Mutating an antibody Fv against a tetratricopeptide repeat protein

The starting design is an antibody Fv modelled against a tetratricopeptide repeat protein from Enterobacterales. Its heavy chain sits mainly over a target loop, and its light chain reaches the beginning of a nearby helix. Every effect described here rests on how a structure prediction model rates the interface, so structures and outcomes alike are computed, not measured.

Target: MLYKNGLLKDARCDKIMDLLNSSAQKDFELAYLNIGNLYSTGECVNRDMHEAVIWWEKASIKNNGQAEFNLAGAYMRGDGVFPDSGMADIYLKKSCSHGYAGACDLLKNNIHY

Starting design: VH: QVQLVQSGSELKKPGASVRISCKASGYTFTDHAINWVRQAPGQGLEWMGWIVDDRGRSTYAQAFTGRFVFSLDTSVNTAYLQINSLEAGDTAVYYCARVLPGRSIGLAYWGQGTLVTVSS VL: QSALTQPPSASGSPGQSVTISCTGTSSDVGRPHSVSWYQQHPGSAPKLIIYEVNKRPSGVPDRFSGSKSGNTASLTVSGLQAEDEADYYCSSYAGSNRLVFGGGTKLTVL

A model of the two together, with the target as the first chain:
Amino acid sequence: MLYKNGLLKDARCDKIMDLLNSSAQKDFELAYLNIGNLYSTGECVNRDMHEAVIWWEKASIKNNGQAEFNLAGAYMRGDGVFPDSGMADIYLKKSCSHGYAGACDLLKNNIHY
Amino acid sequence: QVQLVQSGSELKKPGASVRISCKASGYTFTDHAINWVRQAPGQGLEWMGWIVDDRGRSTYAQAFTGRFVFSLDTSVNTAYLQINSLEAGDTAVYYCARVLPGRSIGLAYWGQGTLVTVSS
Amino acid sequence: QSALTQPPSASGSPGQSVTISCTGTSSDVGRPHSVSWYQQHPGSAPKLIIYEVNKRPSGVPDRFSGSKSGNTASLTVSGLQAEDEADYYCSSYAGSNRLVFGGGTKLTVL
């Protein structure tokens, strides 16, 4: 039953969320990225891509290439946002320019169509 | 400047079908979803759902999962709403609309509306 | 999805302020940046006047303002003018790429 797993998960999740929220109060970009990731997967929180996008945007303000890659995917799929291929392209390019190699690889493949 | 221009009003009998068009200009048509919104006479706005791109990615509000069909023709930058098996309760103004760019969910761009009247 | 709750009517005199409420749940209005407001004059399409709770599109006067507390959003129209007489609708993101509208409020300028 979820109750047993919920009790263990709740205690660990409370610690994870306390640590991430403390780091976010200090404006650490990796805290923003990781909170967004938790919302994107539903680990420790109910899955909510709208929340994930908001937290990843905070990381993107700090030039976090992983968050920008995740944002590109959200806009392409329309997950937590309405589909917006223009925004997806903008974030994919930012992700590459901010050092996320996976974004650069995708841009090379798209250029060769 | 984004524009959405809809087809003219329709008078139909119960059981018929109607297809409303929404021609878009001023942006790359396949980059953004077209939303459909219904307003029955003297009533409020109801979100019906949206459609984006030729592959038919769409979402319907629960009340509109049946007789209502969204489609696109990207060769003429036009979205369509088809209503099958029309009922008197389908009498309404139907709007197409598009959100602001980015994460905003505000419907900033609206067609002028198409009145569909279903009468015996 | 249930419609968001708005008062069916509101009124004020020219120059006064009126606040229209929009109540939903934690799954819609309670979400961050979820709420928009629309003005609709008779015979016209709705016009977006507030998005992301409190932001105004270009061309919307600053006497329109939005706020939110918990699961209730508010539209405030200050310095009421005759042209503000219209129907006002809130909307919210409702999860899963869905929107929901409020039932609407008819604002009368006395």

Numbering is sequential along each chain and follows no antibody scheme. Heavy-chain W50, V99 and I105 and light-chain L99 surround target F82 in the loop, while heavy-chain W50 and V52 rest on target P83. Light-chain P32, H33 and Y93 meet the helix around target H50, E51 and I54. Salt bridges join heavy-chain R103 to target E57 and light-chain R31 to target D48. Each mutant is made from and compared with the best design so far, called the reference.

The first mutant is heavy-chain V52->F, in CDR-H2, where the valine touches target P83. It ranks better and becomes the reference. The phenylalanine stays on that proline, and its broad ring probably covers it more fully. The gain comes even though heavy-chain H32 eases off target D84 and heavy-chain R57 loses a hydrogen bond to the backbone of target R77.

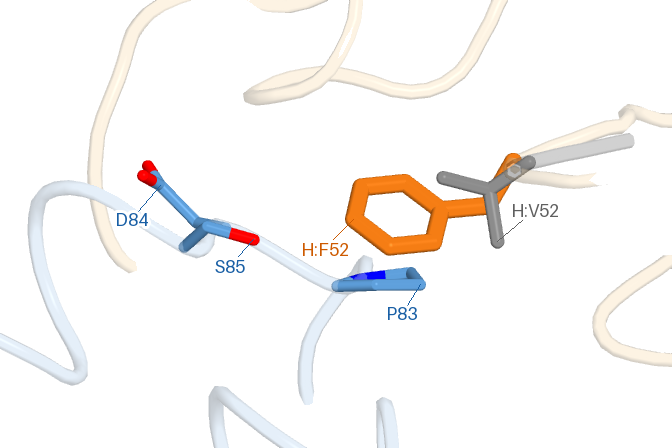
Heavy-chain V52->F, with the old side chain gray, the new one orange, and target P83, D84 and S85 blue. These views use one predicted model apiece and draw its polar contacts as dashes; only those that persist from model to model count as bonds in the text.

Heavy-chain D31->I replaces a CDR-H1 aspartate that lies against target S85 and shares a backbone-to-backbone hydrogen bond with it. The ranking is about level, so the reference stays. Isoleucine loses the packing but keeps the bond, which needs no particular side chain.

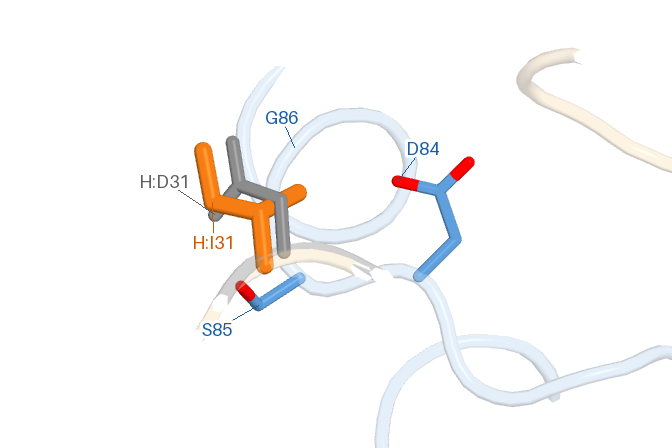
Heavy-chain D31->I beside target D84, S85 and G86.

The next mutant pairs light-chain R31->S in CDR-L1 with light-chain Y93->F in CDR-L3. The arginine forms the salt bridge to target D48, and the tyrosine touches target H50. The calculation favors the pair, and both are carried forward. Serine hydrogen-bonds to target D48, while phenylalanine reaches target G80, V81 and F82 as well as H50. Heavy-chain R103 also settles against target H50 and I54. Dropping the hydroxyl may let the ring fit the largely nonpolar loop, though the credit cannot be divided between the mutations.

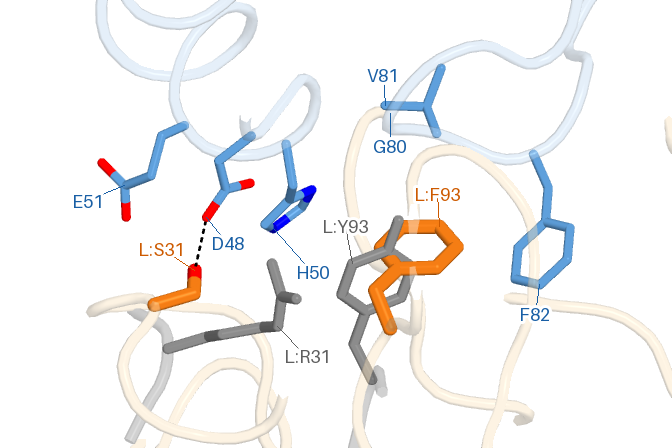
Light-chain R31->S and Y93->F with target D48, H50, E51 and G80 to F82.

Heavy-chain H32->S comes with light-chain S26->N, each in its chain's first CDR. The histidine only grazes target P83 and D84, and the serine grazes target N46. This mutant ranks worse and is dropped. Heavy-chain S32 keeps a faint contact with target P83, and light-chain N26 has no lasting partner. Such marginal contacts do not explain the loss.

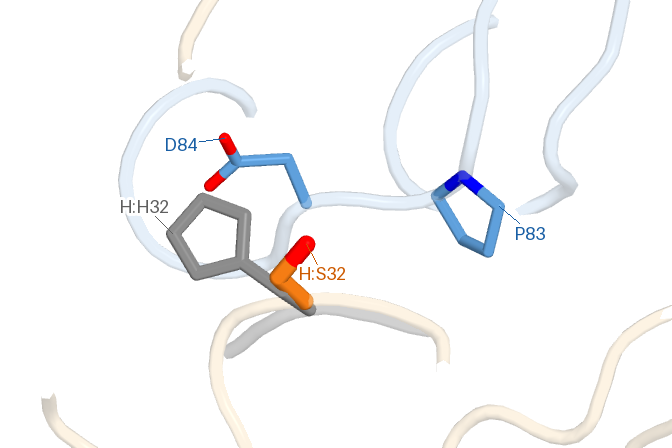
Heavy-chain H32->S near target P83 and D84.

Heavy-chain D31->I returns, again at the contact with target S85, now alongside light-chain S34->T, whose CDR-L1 serine just brushes target H50. The combination ranks better and becomes the reference. Isoleucine keeps the backbone bond, and threonine packs against target H50, as heavy-chain I105 now does too. Since the isoleucine alone made little difference earlier, threonine is the likelier contributor, perhaps because its extra methyl fills space beside the histidine.

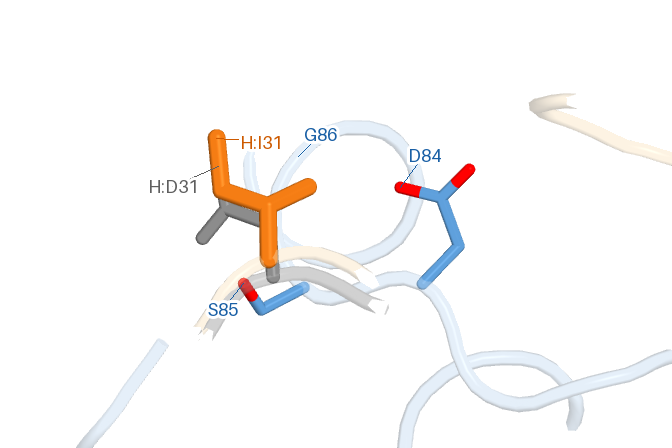
Heavy-chain D31->I with target D84, S85 and G86.

Heavy-chain R103->G is combined with light-chain S31->A. The CDR-H3 arginine lies across target H50, V53, I54, E57 and V81, forms a salt bridge with E57, and hydrogen-bonds through its backbone to target Y75. The serine bonds to target D48. The calculation strongly disfavors this mutant, and it is discarded. Glycine offers only a backbone bond to target D84, and alanine hardly reaches target H50. Losing arginine's long nonpolar stem and charged tip is probably costly, although the missing serine bond may also count.

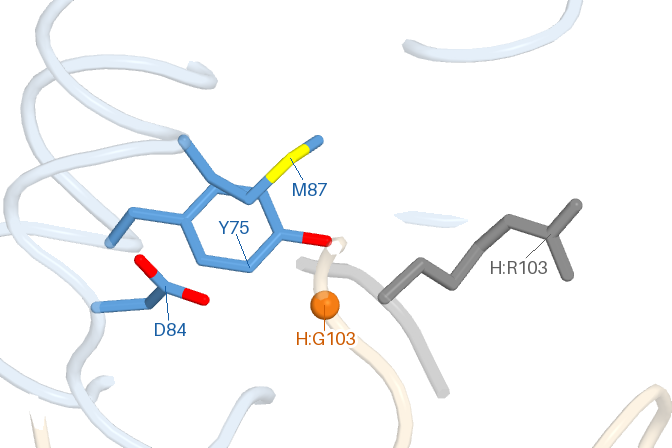
Heavy-chain R103->G, with the old binder overlaid on the new pose, near target Y75, D84 and M87.

Another mutant carries heavy-chain F52->Y and I105->F. In the reference, the phenylalanine covers target P83, D84 and S85, and the CDR-H3 isoleucine sits among target H50, V81 and F82. It ranks far worse, leaving the reference in place. Tyrosine packs only against target P83 and bonds to the backbone of S85. Heavy-chain F105 keeps the isoleucine's partners, but heavy-chain R103 loses target V81 and heavy-chain L107 loses target F82, which suggests crowding.

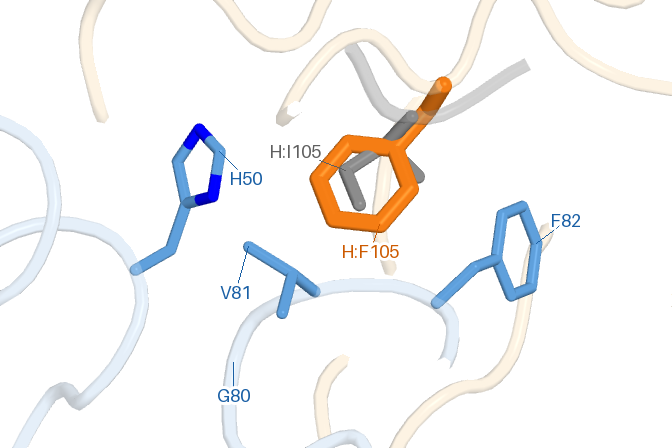
Heavy-chain I105->F among target H50, G80, V81 and F82.

Heavy-chain I105->F is then made alone, at the same spot among target H50, V81 and F82. It ranks worse and is not kept. The ring touches those same residues, while its neighbors again lose their contacts with target V81 and F82. The site seems to suit a compact branched side chain better. The drop is smaller than in the double mutant, implying that heavy-chain Y52 added a cost there despite its hydrogen bond.

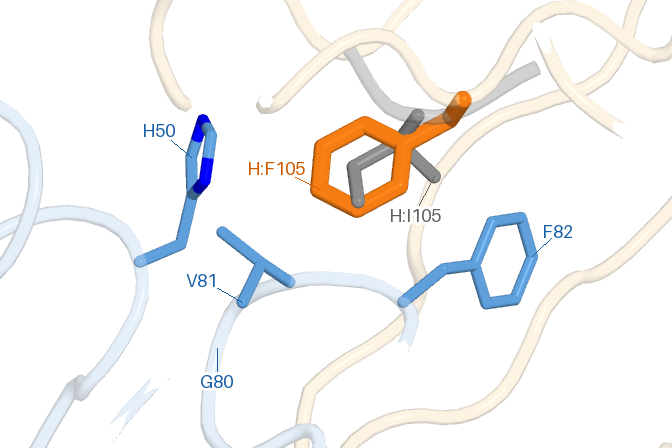
The single heavy-chain I105->F mutation with target H50 and G80 to F82.

Light-chain S31->G removes the hydroxyl that bonds to target D48. The mutation is disfavored by the calculation, so serine stays. Glycine makes no stable contact with the target. The lost bond is the simplest explanation, though glycine may also loosen the loop.

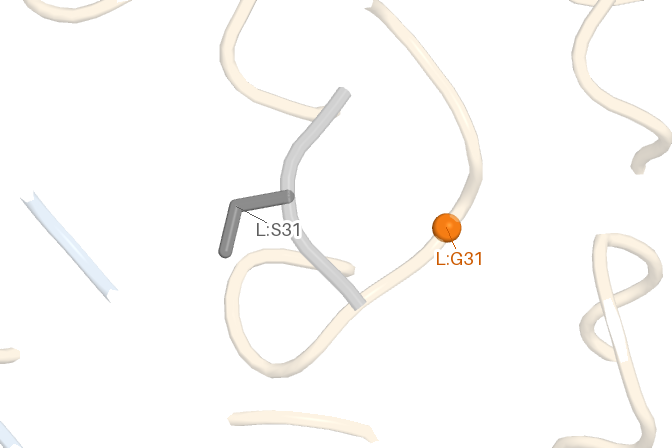
Light-chain S31->G, with the old binder overlaid on the new pose and no target residue close enough to draw.

Heavy-chain G102->N and I105->R both alter CDR-H3. The glycine's backbone bonds to target D84, and the isoleucine contacts target H50, V81 and F82. Together they rank far worse, and neither is kept. Asparagine only skims target D84 and M87, while arginine trades the packing for hydrogen bonds to target H50 and the G80 backbone. Heavy-chain R103 also comes away from target H50, V53 and I54. A charge in a mostly nonpolar site, a loop distorted by losing glycine, or both could be responsible.

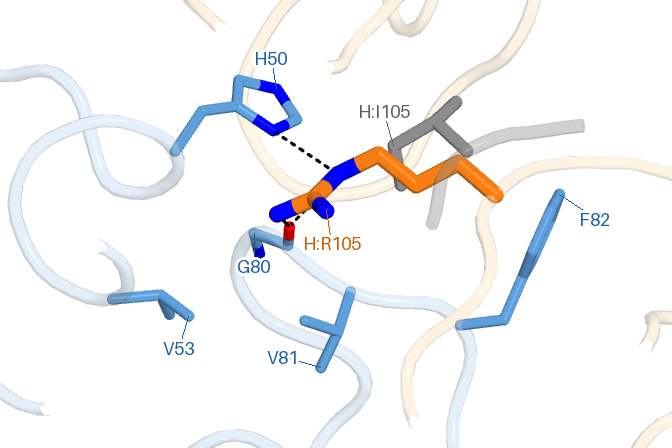
Heavy-chain I105->R with target H50, V53 and G80 to F82.

Light-chain F93->H changes the ring that rests on target G80, V81 and F82. The mutant ranks worse, and phenylalanine remains. Histidine leaves the loop and makes only glancing contact with target H50, while heavy-chain I105 loses target H50 and V81. New hydrogen bonds appear elsewhere in the light chain, but apparently cannot make up for a smaller, more polar ring in this cluster.

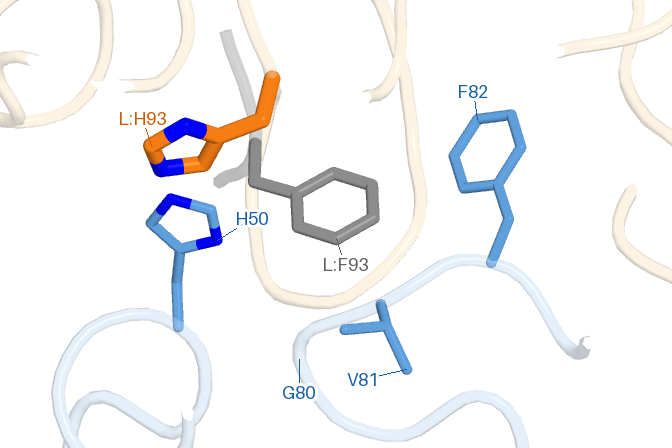
Light-chain F93->H beside target H50, G80, V81 and F82.

Light-chain V29->I and H33->T both lie in CDR-L1. The valine has no consistent target contact, while the histidine bonds to target E51 and leans on I54. The calculation favors this mutant, which becomes the reference. Threonine exchanges those contacts for a hydrogen bond to target H50, isoleucine stays off the target, and the backbone of heavy-chain T30 gains a bond to target S85. A short polar side chain may suit the space by target H50, but the isoleucine could also help by shaping the loop.

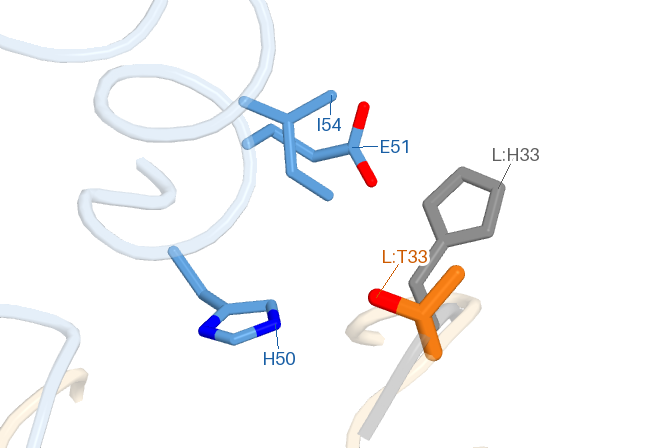
Light-chain H33->T with target H50, E51 and I54.

Heavy-chain F52->I is paired with light-chain S96->Q. The phenylalanine now spans target M76, P83, D84 and S85. The CDR-L3 serine nestles against target M49, bonds to its backbone, and shares a backbone-to-backbone bond with target G80. The pair ranks far worse and is set aside. Isoleucine reaches only target P83, glutamine finds no steady partner, and light-chain S31 loses its bond to target D48. Both mutated sites give up contact, so either could account for the fall.

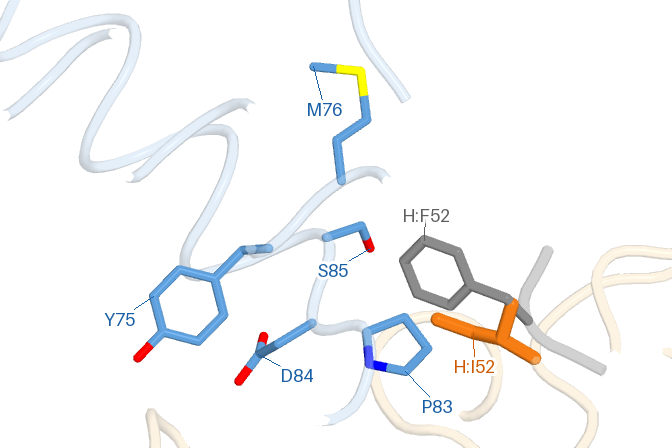
Heavy-chain F52->I near target Y75, M76 and P83 to S85.

Heavy-chain W50->F shrinks the CDR-H2 ring lying on target F82 and P83, and light-chain S96->N replaces the serine held by target M49 and G80. This mutant is strongly disfavored, so the reference stands. Phenylalanine keeps the tryptophan's partners, but asparagine loses the serine's, and light-chain L99 slips off target F82. As with glutamine, the amide may be too large for a close approach to the target backbone, though its effect is not isolated.

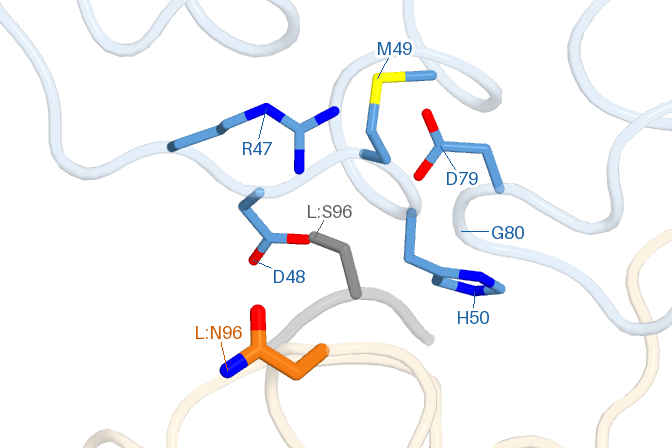
Light-chain S96->N with target R47 to H50, D79 and G80.

Heavy-chain W50->F, on target F82 and P83, is also combined with heavy-chain P101->I, whose CDR-H3 proline lightly touches target D84. The result ranks far worse and is not carried forward. Both new residues keep the same partners, yet heavy-chain T30 loses its bond to target S85, light-chain S96 its bond to target M49, and light-chain F93 its contact with target V81. Two large drops sharing W50->F suggest that tryptophan's bulk matters, although removing proline could also unsettle CDR-H3.

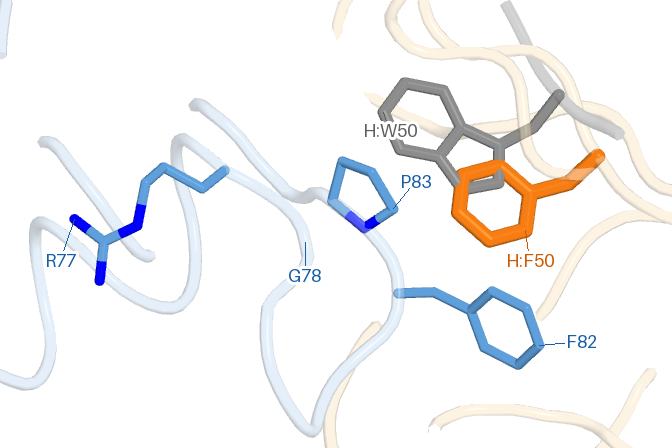
Heavy-chain W50->F with target R77, G78, F82 and P83.

The best design overall carries heavy-chain D31->I and V52->F with light-chain V29->I, R31->S, H33->T, S34->T and Y93->F. It ranks far better than the start, and its interface is predicted with confidence.

Final design: VH: QVQLVQSGSELKKPGASVRISCKASGYTFTIHAINWVRQAPGQGLEWMGWIFDDRGRSTYAQAFTGRFVFSLDTSVNTAYLQINSLEAGDTAVYYCARVLPGRSIGLAYWGQGTLVTVSS VL: QSALTQPPSASGSPGQSVTISCTGTSSDIGSPTTVSWYQQHPGSAPKLIIYEVNKRPSGVPDRFSGSKSGNTASLTVSGLQAEDEADYYCSSFAGSNRLVFGGGTKLTVL

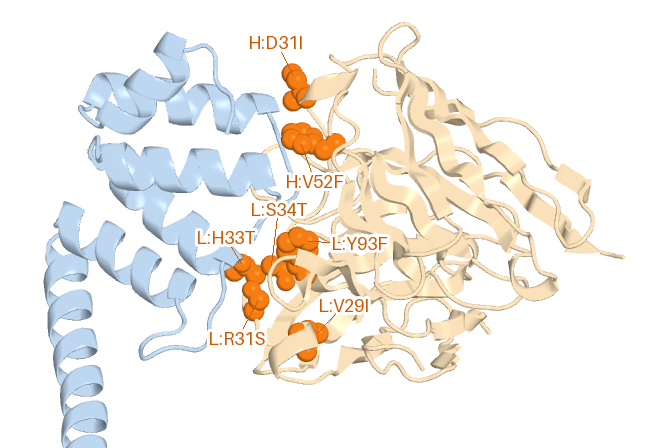
The whole final complex, with the target pale blue, the binder pale orange, and side chains that differ from the start as orange spheres.

Against this target, the predictions favor nonpolar cover over the loop from G80 to P83. That means phenylalanine at heavy-chain 52 and light-chain 93 and isoleucine at heavy-chain 105, each supported by a single mutation, and probably tryptophan at heavy-chain 50. Around target D48, M49 and H50, they favor small hydroxyl side chains: serine at light-chain 31 and 96 and threonine at light-chain 33 and 34. They also favor keeping heavy-chain R103 stretched along the helix to target E57, with heavy-chain G102 offering its backbone to target D84. Apart from light-chain S31, these latter preferences rest on paired mutations and are less certain.

The calculation disfavors adding polarity or charge to the nonpolar cluster, putting a bulky ring at heavy-chain 105, and stripping the side chain from light-chain 31. Mutants that shrink heavy-chain W50 or R103, or enlarge light-chain S96, also rank poorly. New hydrogen bonds appear in many of the disfavored mutants, so check what packing a new bond displaces before expecting it to improve predicted binding.